User: The target is an iron-sulfur cluster biosynthesis family protein from Bacillales: MQAHERLITILRSAILSNVRKGRFLIGGVERDFDVFGTEILGNIIRVKFYLDEFEGPVTHASLLDHDYVMLVSGNVNFSKEDDGFMYVFDVPVISGEVVKP
The starting nanobody, numbered sequentially along its chain, is: QVQLVETGGGLVQAGGSLRLSCATSGFTFSKKAMGWYRQAPGKERELVASIISGGTTEYADSVKGRFTISRDNAKNTISLEMNSLKPDDTAVYYCNIVGDVEYIRKNWGQGTQVTVSS

A model of the two together, with the target as the first chain:
Amino acid sequence: MQAHERLITILRSAILSNVRKGRFLIGGVERDFDVFGTEILGNIIRVKFYLDEFEGPVTHASLLDHDYVMLVSGNVNFSKEDDGFMYVFDVPVISGEVVKP
Amino acid sequence: QVQLVETGGGLVQAGGSLRLSCATSGFTFSKKAMGWYRQAPGKERELVASIISGGTTEYADSVKGRFTISRDNAKNTISLEMNSLKPDDTAVYYCNIVGDVEYIRKNWGQGTQVTVSS
């Protein structure tokens, strides 16, 4: 069973309509940022955040919906310097295809 | 003290054009990503265009190809050129920093009303 392009379009729209905030653990403190922009790259939705404040080690990043519920999250390991920094989440749009092991 | 002053709104016929301007002070403008937000009655405020110091821009799908954001780092201003206006573009337009949520929440200006008649 194979997902058609119409279904992929619906899934993209649903993801885009729900993404609202990025939450980053910077120097041990949770900091929330607004979405700077989004980009559709085939079956990937790119969500960009401009980290304009704070310095220190960044150890966790998560993408939140309008209710502040995590949609995507993970441990990261980089240092945020004083300059602004564009952080990017690439969210894959997964087809409803049934795949055998 | 952060100040954000929006100007250039008005009443315009559908298909028309307007250019909004935003004067800023009280922060390091060249360090910040800037954006235009809008809020129609009964709706949440939404980001429609954003720009970083280096000129990279982003647009909401509903305004792509019709709106152009620009910035003048020497004058600490941003602008929004709005073309092919539709009644659905009717809203109060605000400029602000696009970044840390706590910083944004504290510093909204009065906005400038854009009304697009059919």

Expert: All structures and outcomes here are computed, and none is confirmed by experiment.

User: Could Ala33→Asn + Asp100→Asn in the nanobody boost binding?

Expert: Ala33 in CDR1 rests against target Phe36 and Tyr50. Asp100 in CDR3 touches target Phe33 and Phe54, and its backbone hydrogen-bonds to Asp52. No, predicted binding falls sharply. No reliable pose emerges, and neither edit can be singled out.

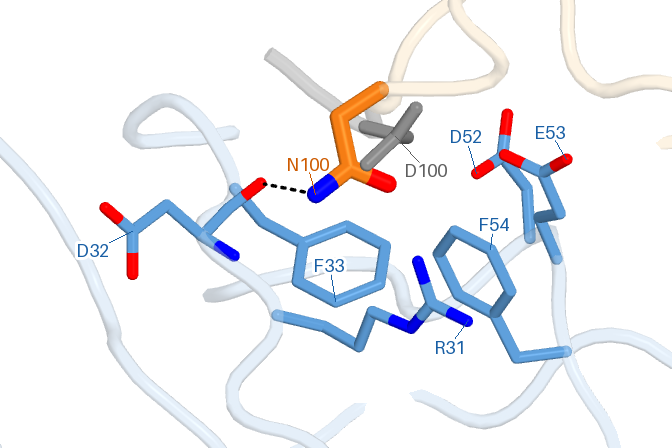
Asp100→Asn near target Phe33, Asp52 and Phe54, with the old side chain gray, the new one orange and target residues blue. Each close-up shows one of several predicted models, with close polar atoms joined by dashes; some don't hold up in repeat predictions, and the text doesn't count them.

User: Does Lys32→Leu + Glu58→Arg + Val98→Pro + Asp100→Tyr sacrifice binding strength?

Expert: Lys32 forms salt bridges with target Asp52 and Glu53, and Glu58 in CDR2 with target Lys48. Val98 touches target Phe36, and Asp100 target Phe33 and Phe54. Yes, much predicted strength is lost. The binder's placement is uncertain; broken charge pairs may contribute, but the edits cannot be separated.

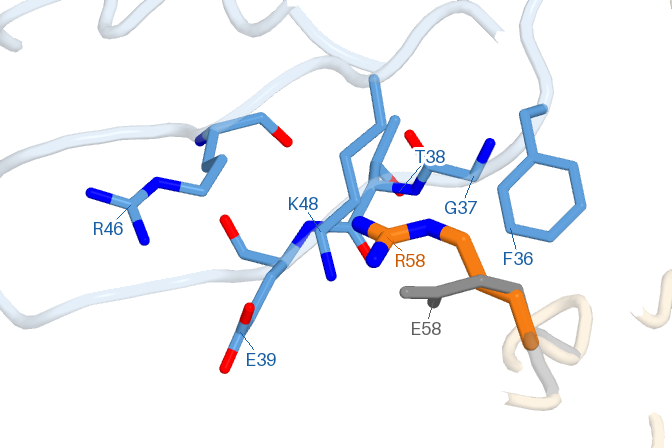
Glu58→Arg, overlaid on the parent pose, near target Phe36 and Lys48.

User: Is Gly99→Phe predicted to improve on the parent sequence?

Expert: Gly99 in CDR3 shares a backbone-to-backbone hydrogen bond with target Asp34. No, it is a large step backward, with no dependable pose. A bulky ring probably cannot fit where the backbones meet.

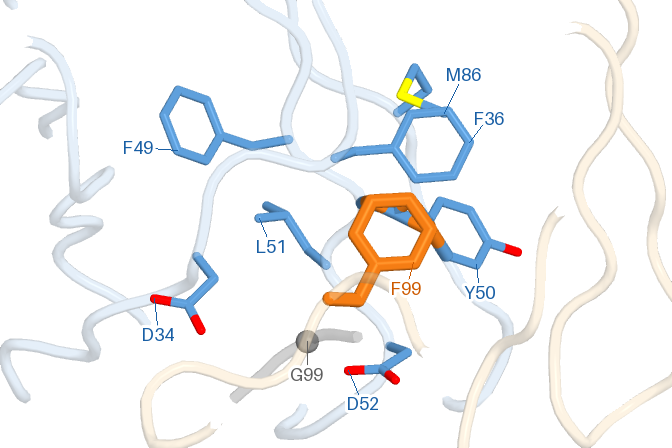
Gly99→Phe near target Asp34, Phe36 and Tyr50.

User: Is binding impaired by Thr56→Val + Val98→His?

Expert: Thr56 in CDR2 grazes target Phe36, while Val98 sits against it. Yes, predicted binding is badly impaired. The contacts are unresolved, though polar histidine may suit that ring less well than valine.

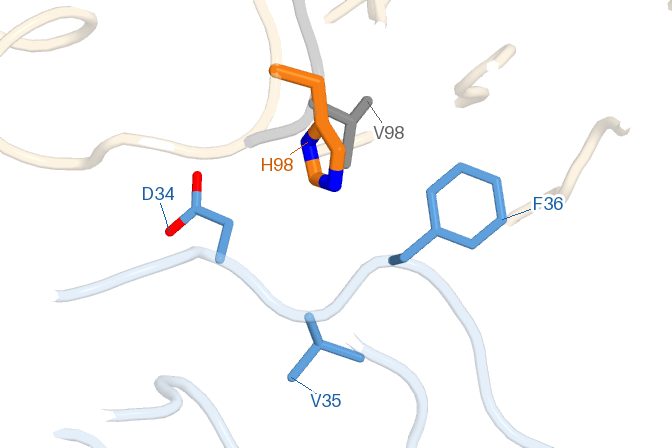
Val98→His near target Asp34, Val35 and Phe36.

User: Could Lys32→Tyr strengthen binding?

Expert: Lys32 pairs with the target's acidic Asp52 and Glu53. No, binding is expected to weaken. The pose is uncertain, but neutral tyrosine cannot make those salt bridges, a likely cause.

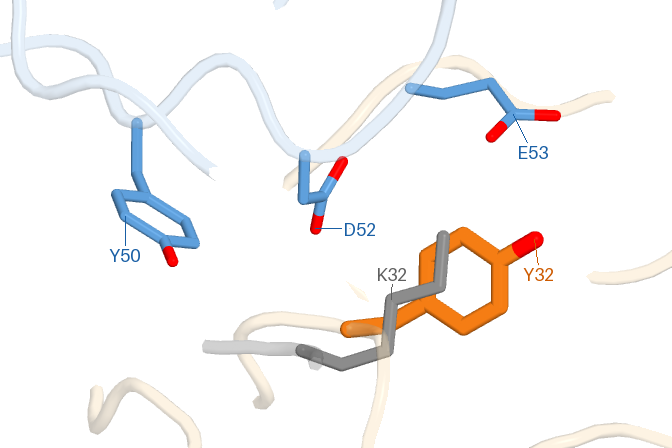
Lys32→Tyr near target Tyr50, Asp52 and Glu53.

User: Does Gly99→Ser cost binding strength?

Expert: Gly99 bonds to the backbone of target Asp34. Yes, predicted strength drops, though less than with phenylalanine. No clear pose forms, suggesting that even a small side chain disturbs this spot.

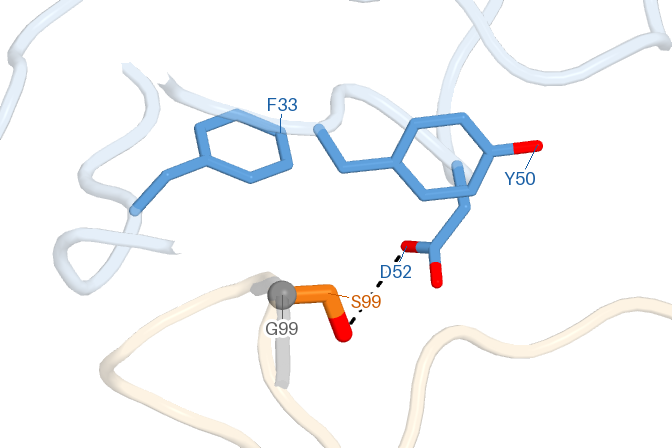
Gly99→Ser near target Phe33, Tyr50 and Asp52.

User: Is Ala33→Thr + Ser50→Leu + Gly99→Asn + Ile104→Leu an improvement?

Expert: Ala33 and Ser50 touch target Phe36, the serine also hydrogen-bonding to its backbone. Gly99 and Ile104 meet target Asp34. No, this variant is predicted to be far worse and cannot be placed reliably. Losing the glycine may contribute, as may crowding around target Phe36.

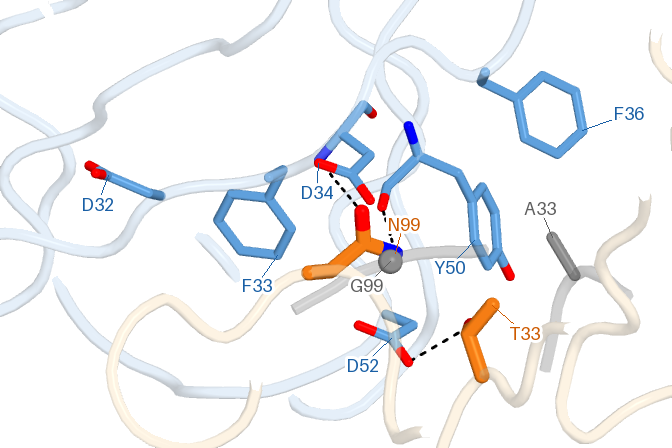
Gly99→Asn + Ala33→Thr near target Asp34, Phe36 and Tyr50.

User: Does Gly99→Asn + Asp100→Thr impair binding?

Expert: These neighbors use their backbones to bond with target Asp34 and Asp52, respectively. Yes, modelled binding suffers greatly. The new contacts are unknown, but the result fits a need for glycine at 99.

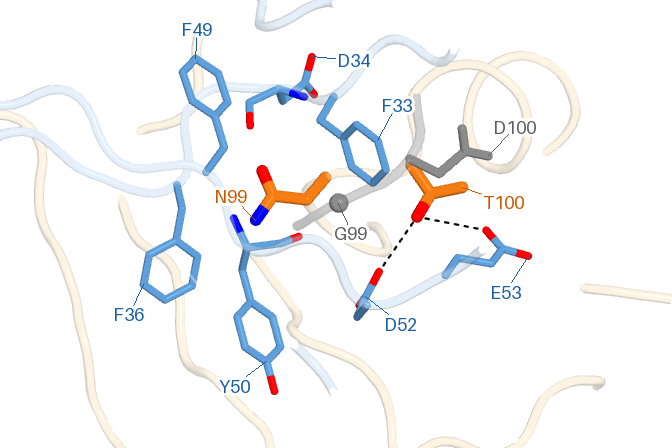
Gly99→Asn + Asp100→Thr near target Phe33, Asp34 and Asp52.

User: Could Lys32→Tyr + Gly99→Met boost binding?

Expert: Lys32 bridges to target Asp52 and Glu53, and Gly99 bonds to target Asp34. No, predicted binding is greatly reduced, with no settled pose. The loss exceeds that of Lys32→Tyr alone, so methionine probably adds a penalty.

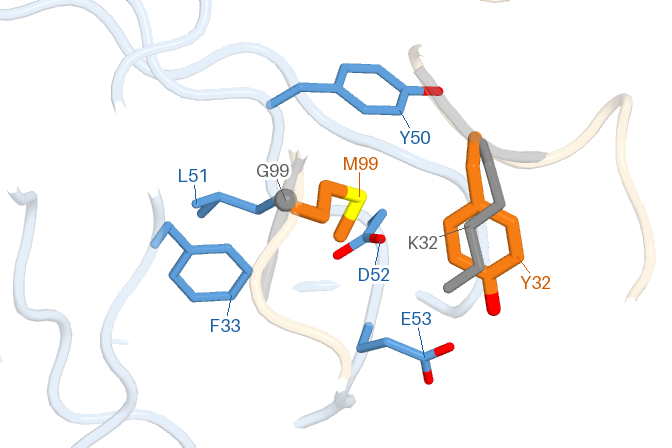
Gly99→Met + Lys32→Tyr, overlaid on the parent pose, near target Tyr50, Asp52 and Glu53.

User: Does Gly99→Lys sacrifice strength?

Expert: Gly99 holds the backbone of target Asp34. Yes, the computed loss is large, and the pose is unreliable. Nearby acidic target residues apparently cannot make up for losing glycine's small size or flexibility.

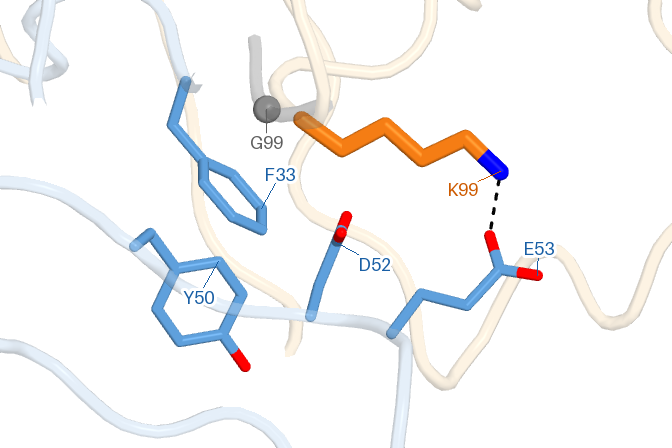
Gly99→Lys near target Tyr50, Asp52 and Glu53.

User: Does Ser50→Asp + Thr56→Ser + Glu58→Ile + Val98→Met improve on the parent sequence?

Expert: All four original residues touch target Phe36, Thr56 only faintly, and Glu58 pairs with target Lys48. No, the prediction is a major step backward. Without a trustworthy pose, disrupted packing around that ring is only a guess.

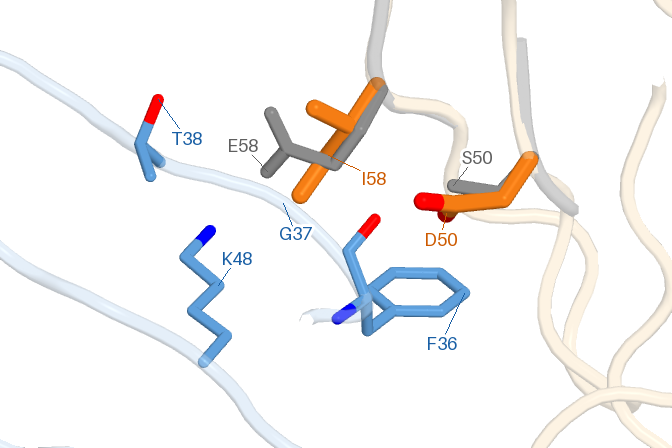
Glu58→Ile + Ser50→Asp, overlaid on the parent pose, near target Phe36 and Lys48.

User: Is binding impaired by Asp100→Tyr alone?

Expert: Asp100 lies against target Phe33 and Phe54, its backbone bonded to Asp52. Not at all; predicted binding is greatly enhanced, and this variant becomes the parent sequence. Tyr100 keeps those contacts and adds packing against target Arg31. An aromatic ring probably suits the two phenylalanines better than a carboxylate, especially near acidic target residues. The other edits in the earlier variant containing Tyr100 apparently masked this benefit.

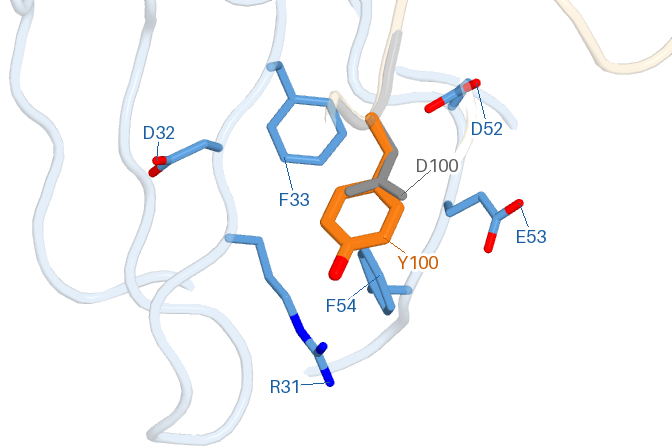
Asp100→Tyr near target Arg31, Phe33 and Phe54.

User: Could Thr57→Ala + Val101→Ile + Tyr103→Thr + Lys106→Asn boost binding?

Expert: Val101 in CDR3 touches target Lys21, Asp32, Phe33 and Asp34, sharing a backbone hydrogen bond with Asp32. The others make no lasting contact. Yes, predicted binding rises, and all four edits carry forward. Ile101 keeps valine's contacts, Thr103 gains a hydrogen bond to target Glu53, and Ala57 and Asn106 remain unengaged. The new bond may explain the gain, though no variant isolates it.

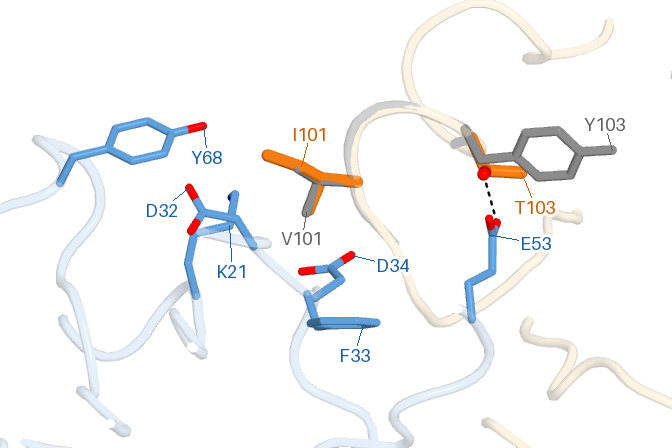
Val101→Ile + Tyr103→Thr near target Lys21, Asp32 and Glu53.

User: Does Lys31→Ile + Tyr100→Arg give up binding strength?

Expert: Lys31 in CDR1 forms a salt bridge with target Asp82. Tyr100 lies against target Arg31, Phe33, Glu53 and Phe54, and now hydrogen-bonds to that arginine. Yes, predicted strength falls, so the parent sequence stays. Ile31 loses the bridge and merely brushes target Tyr50. Arg100 gains a salt bridge to target Glu53 but sits near the positive Arg31. Repulsion may outweigh the gain, although either edit could be responsible.

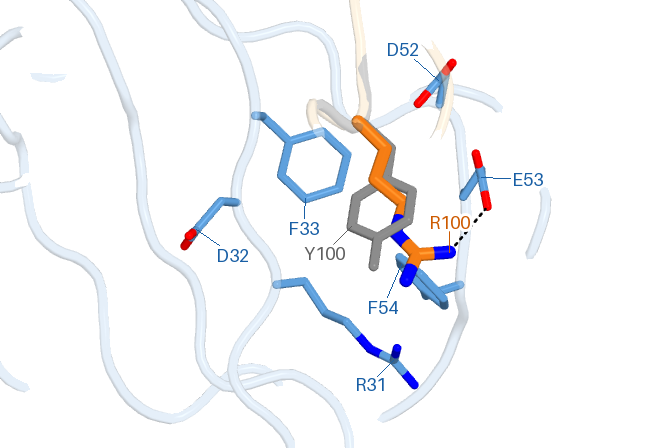
Tyr100→Arg near target Arg31, Phe33 and Glu53.

User: Is Ala33→Tyr + Ile52→Leu + Ile97→Thr + Tyr100→Phe an improvement?

Expert: Ala33 and Ile52 press against target Phe36 and Tyr50, Ile97 skims target Asp52, and Tyr100 hydrogen-bonds to target Arg31. No, it is predicted to be far worse. No credible pose explains why, though tyrosine may overfill alanine's space.

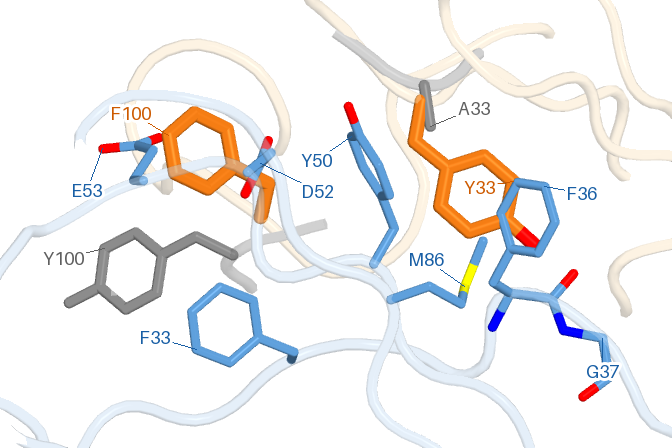
Tyr100→Phe + Ala33→Tyr, overlaid on the parent pose, near target Phe33, Phe36 and Tyr50.

User: Is binding impaired by Ile51→Leu + Ile101→Ser?

Expert: Ile51 in CDR2 hardly reaches target Phe36, while Ile101 lies against target Lys21 and Asp32 through Asp34. No, predicted binding is enhanced, and both edits join the parent sequence. Leu51 stays marginal. Ser101 keeps the backbone pairing with target Asp32 and adds hydrogen bonds to Lys21, Asp34 and the backbone of Asp32 through Asp34. Elsewhere, binder Lys31 loses its salt bridge to target Asp82, and binder Tyr37 its hydrogen bond to target Asp34. A small hydroxyl side chain plausibly suits this charged patch better than a hydrocarbon, though serine is not tested alone.

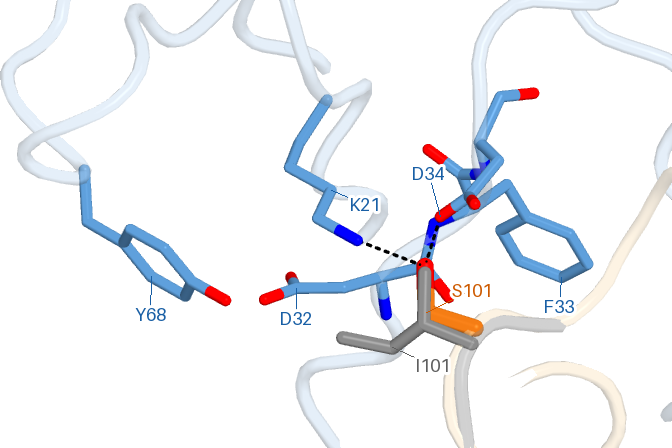
Ile101→Ser near target Lys21, Asp32 and Asp34.

User: Could Glu58→His boost binding?

Expert: Glu58 touches target Phe36 and Gly37 and forms a salt bridge with Lys48. No, predicted binding stays about level, and the parent sequence is kept. His58 rests against target Gly37 and Thr38 and hydrogen-bonds to the Thr38 backbone, perhaps offsetting the lost bridge.

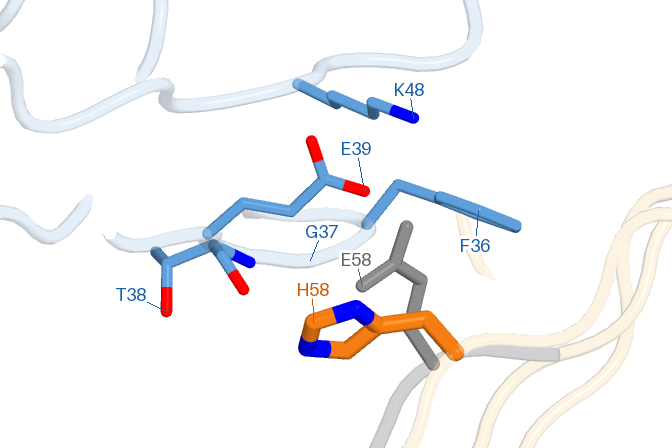
Glu58→His near target Gly37, Thr38 and Lys48.

User: Which design is best overall, and what does this target want?

Expert: The best carries Ile51→Leu + Thr57→Ala + Asp100→Tyr + Val101→Ser + Tyr103→Thr + Lys106→Asn. It is predicted to bind far better than the start, with a confidently modelled interface: QVQLVETGGGLVQAGGSLRLSCATSGFTFSKKAMGWYRQAPGKERELVASLISGGTAEYADSVKGRFTISRDNAKNTISLEMNSLKPDDTAVYYCNIVGYSETIRNNWGQGTQVTVSS

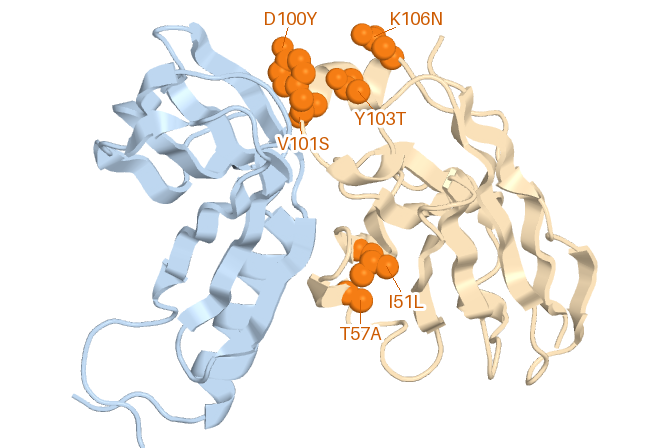
The whole final complex, with the target pale blue, the binder pale orange and side chains that differ from the start as orange spheres.

The predictions favor a CDR3 that pairs with the target strand from Asp32 to Asp34. That means glycine at 99 and tyrosine at 100, the one individually isolated gain, against target Arg31, Phe33 and Phe54. Small hydroxyl side chains at 101 and 103 also appear suitable, though both come from combined edits.

They also favor keeping binder Ala33, Ser50, Ile52 and Val98 around target Phe36, although these change only in groups, and a positive Lys32 facing target Asp52 and Glu53. Binder position 58 accepts glutamate or histidine. They disfavor replacing Gly99, removing the charge at 32 and, more tentatively, crowding target Phe36 or placing a positive charge beside target Arg31.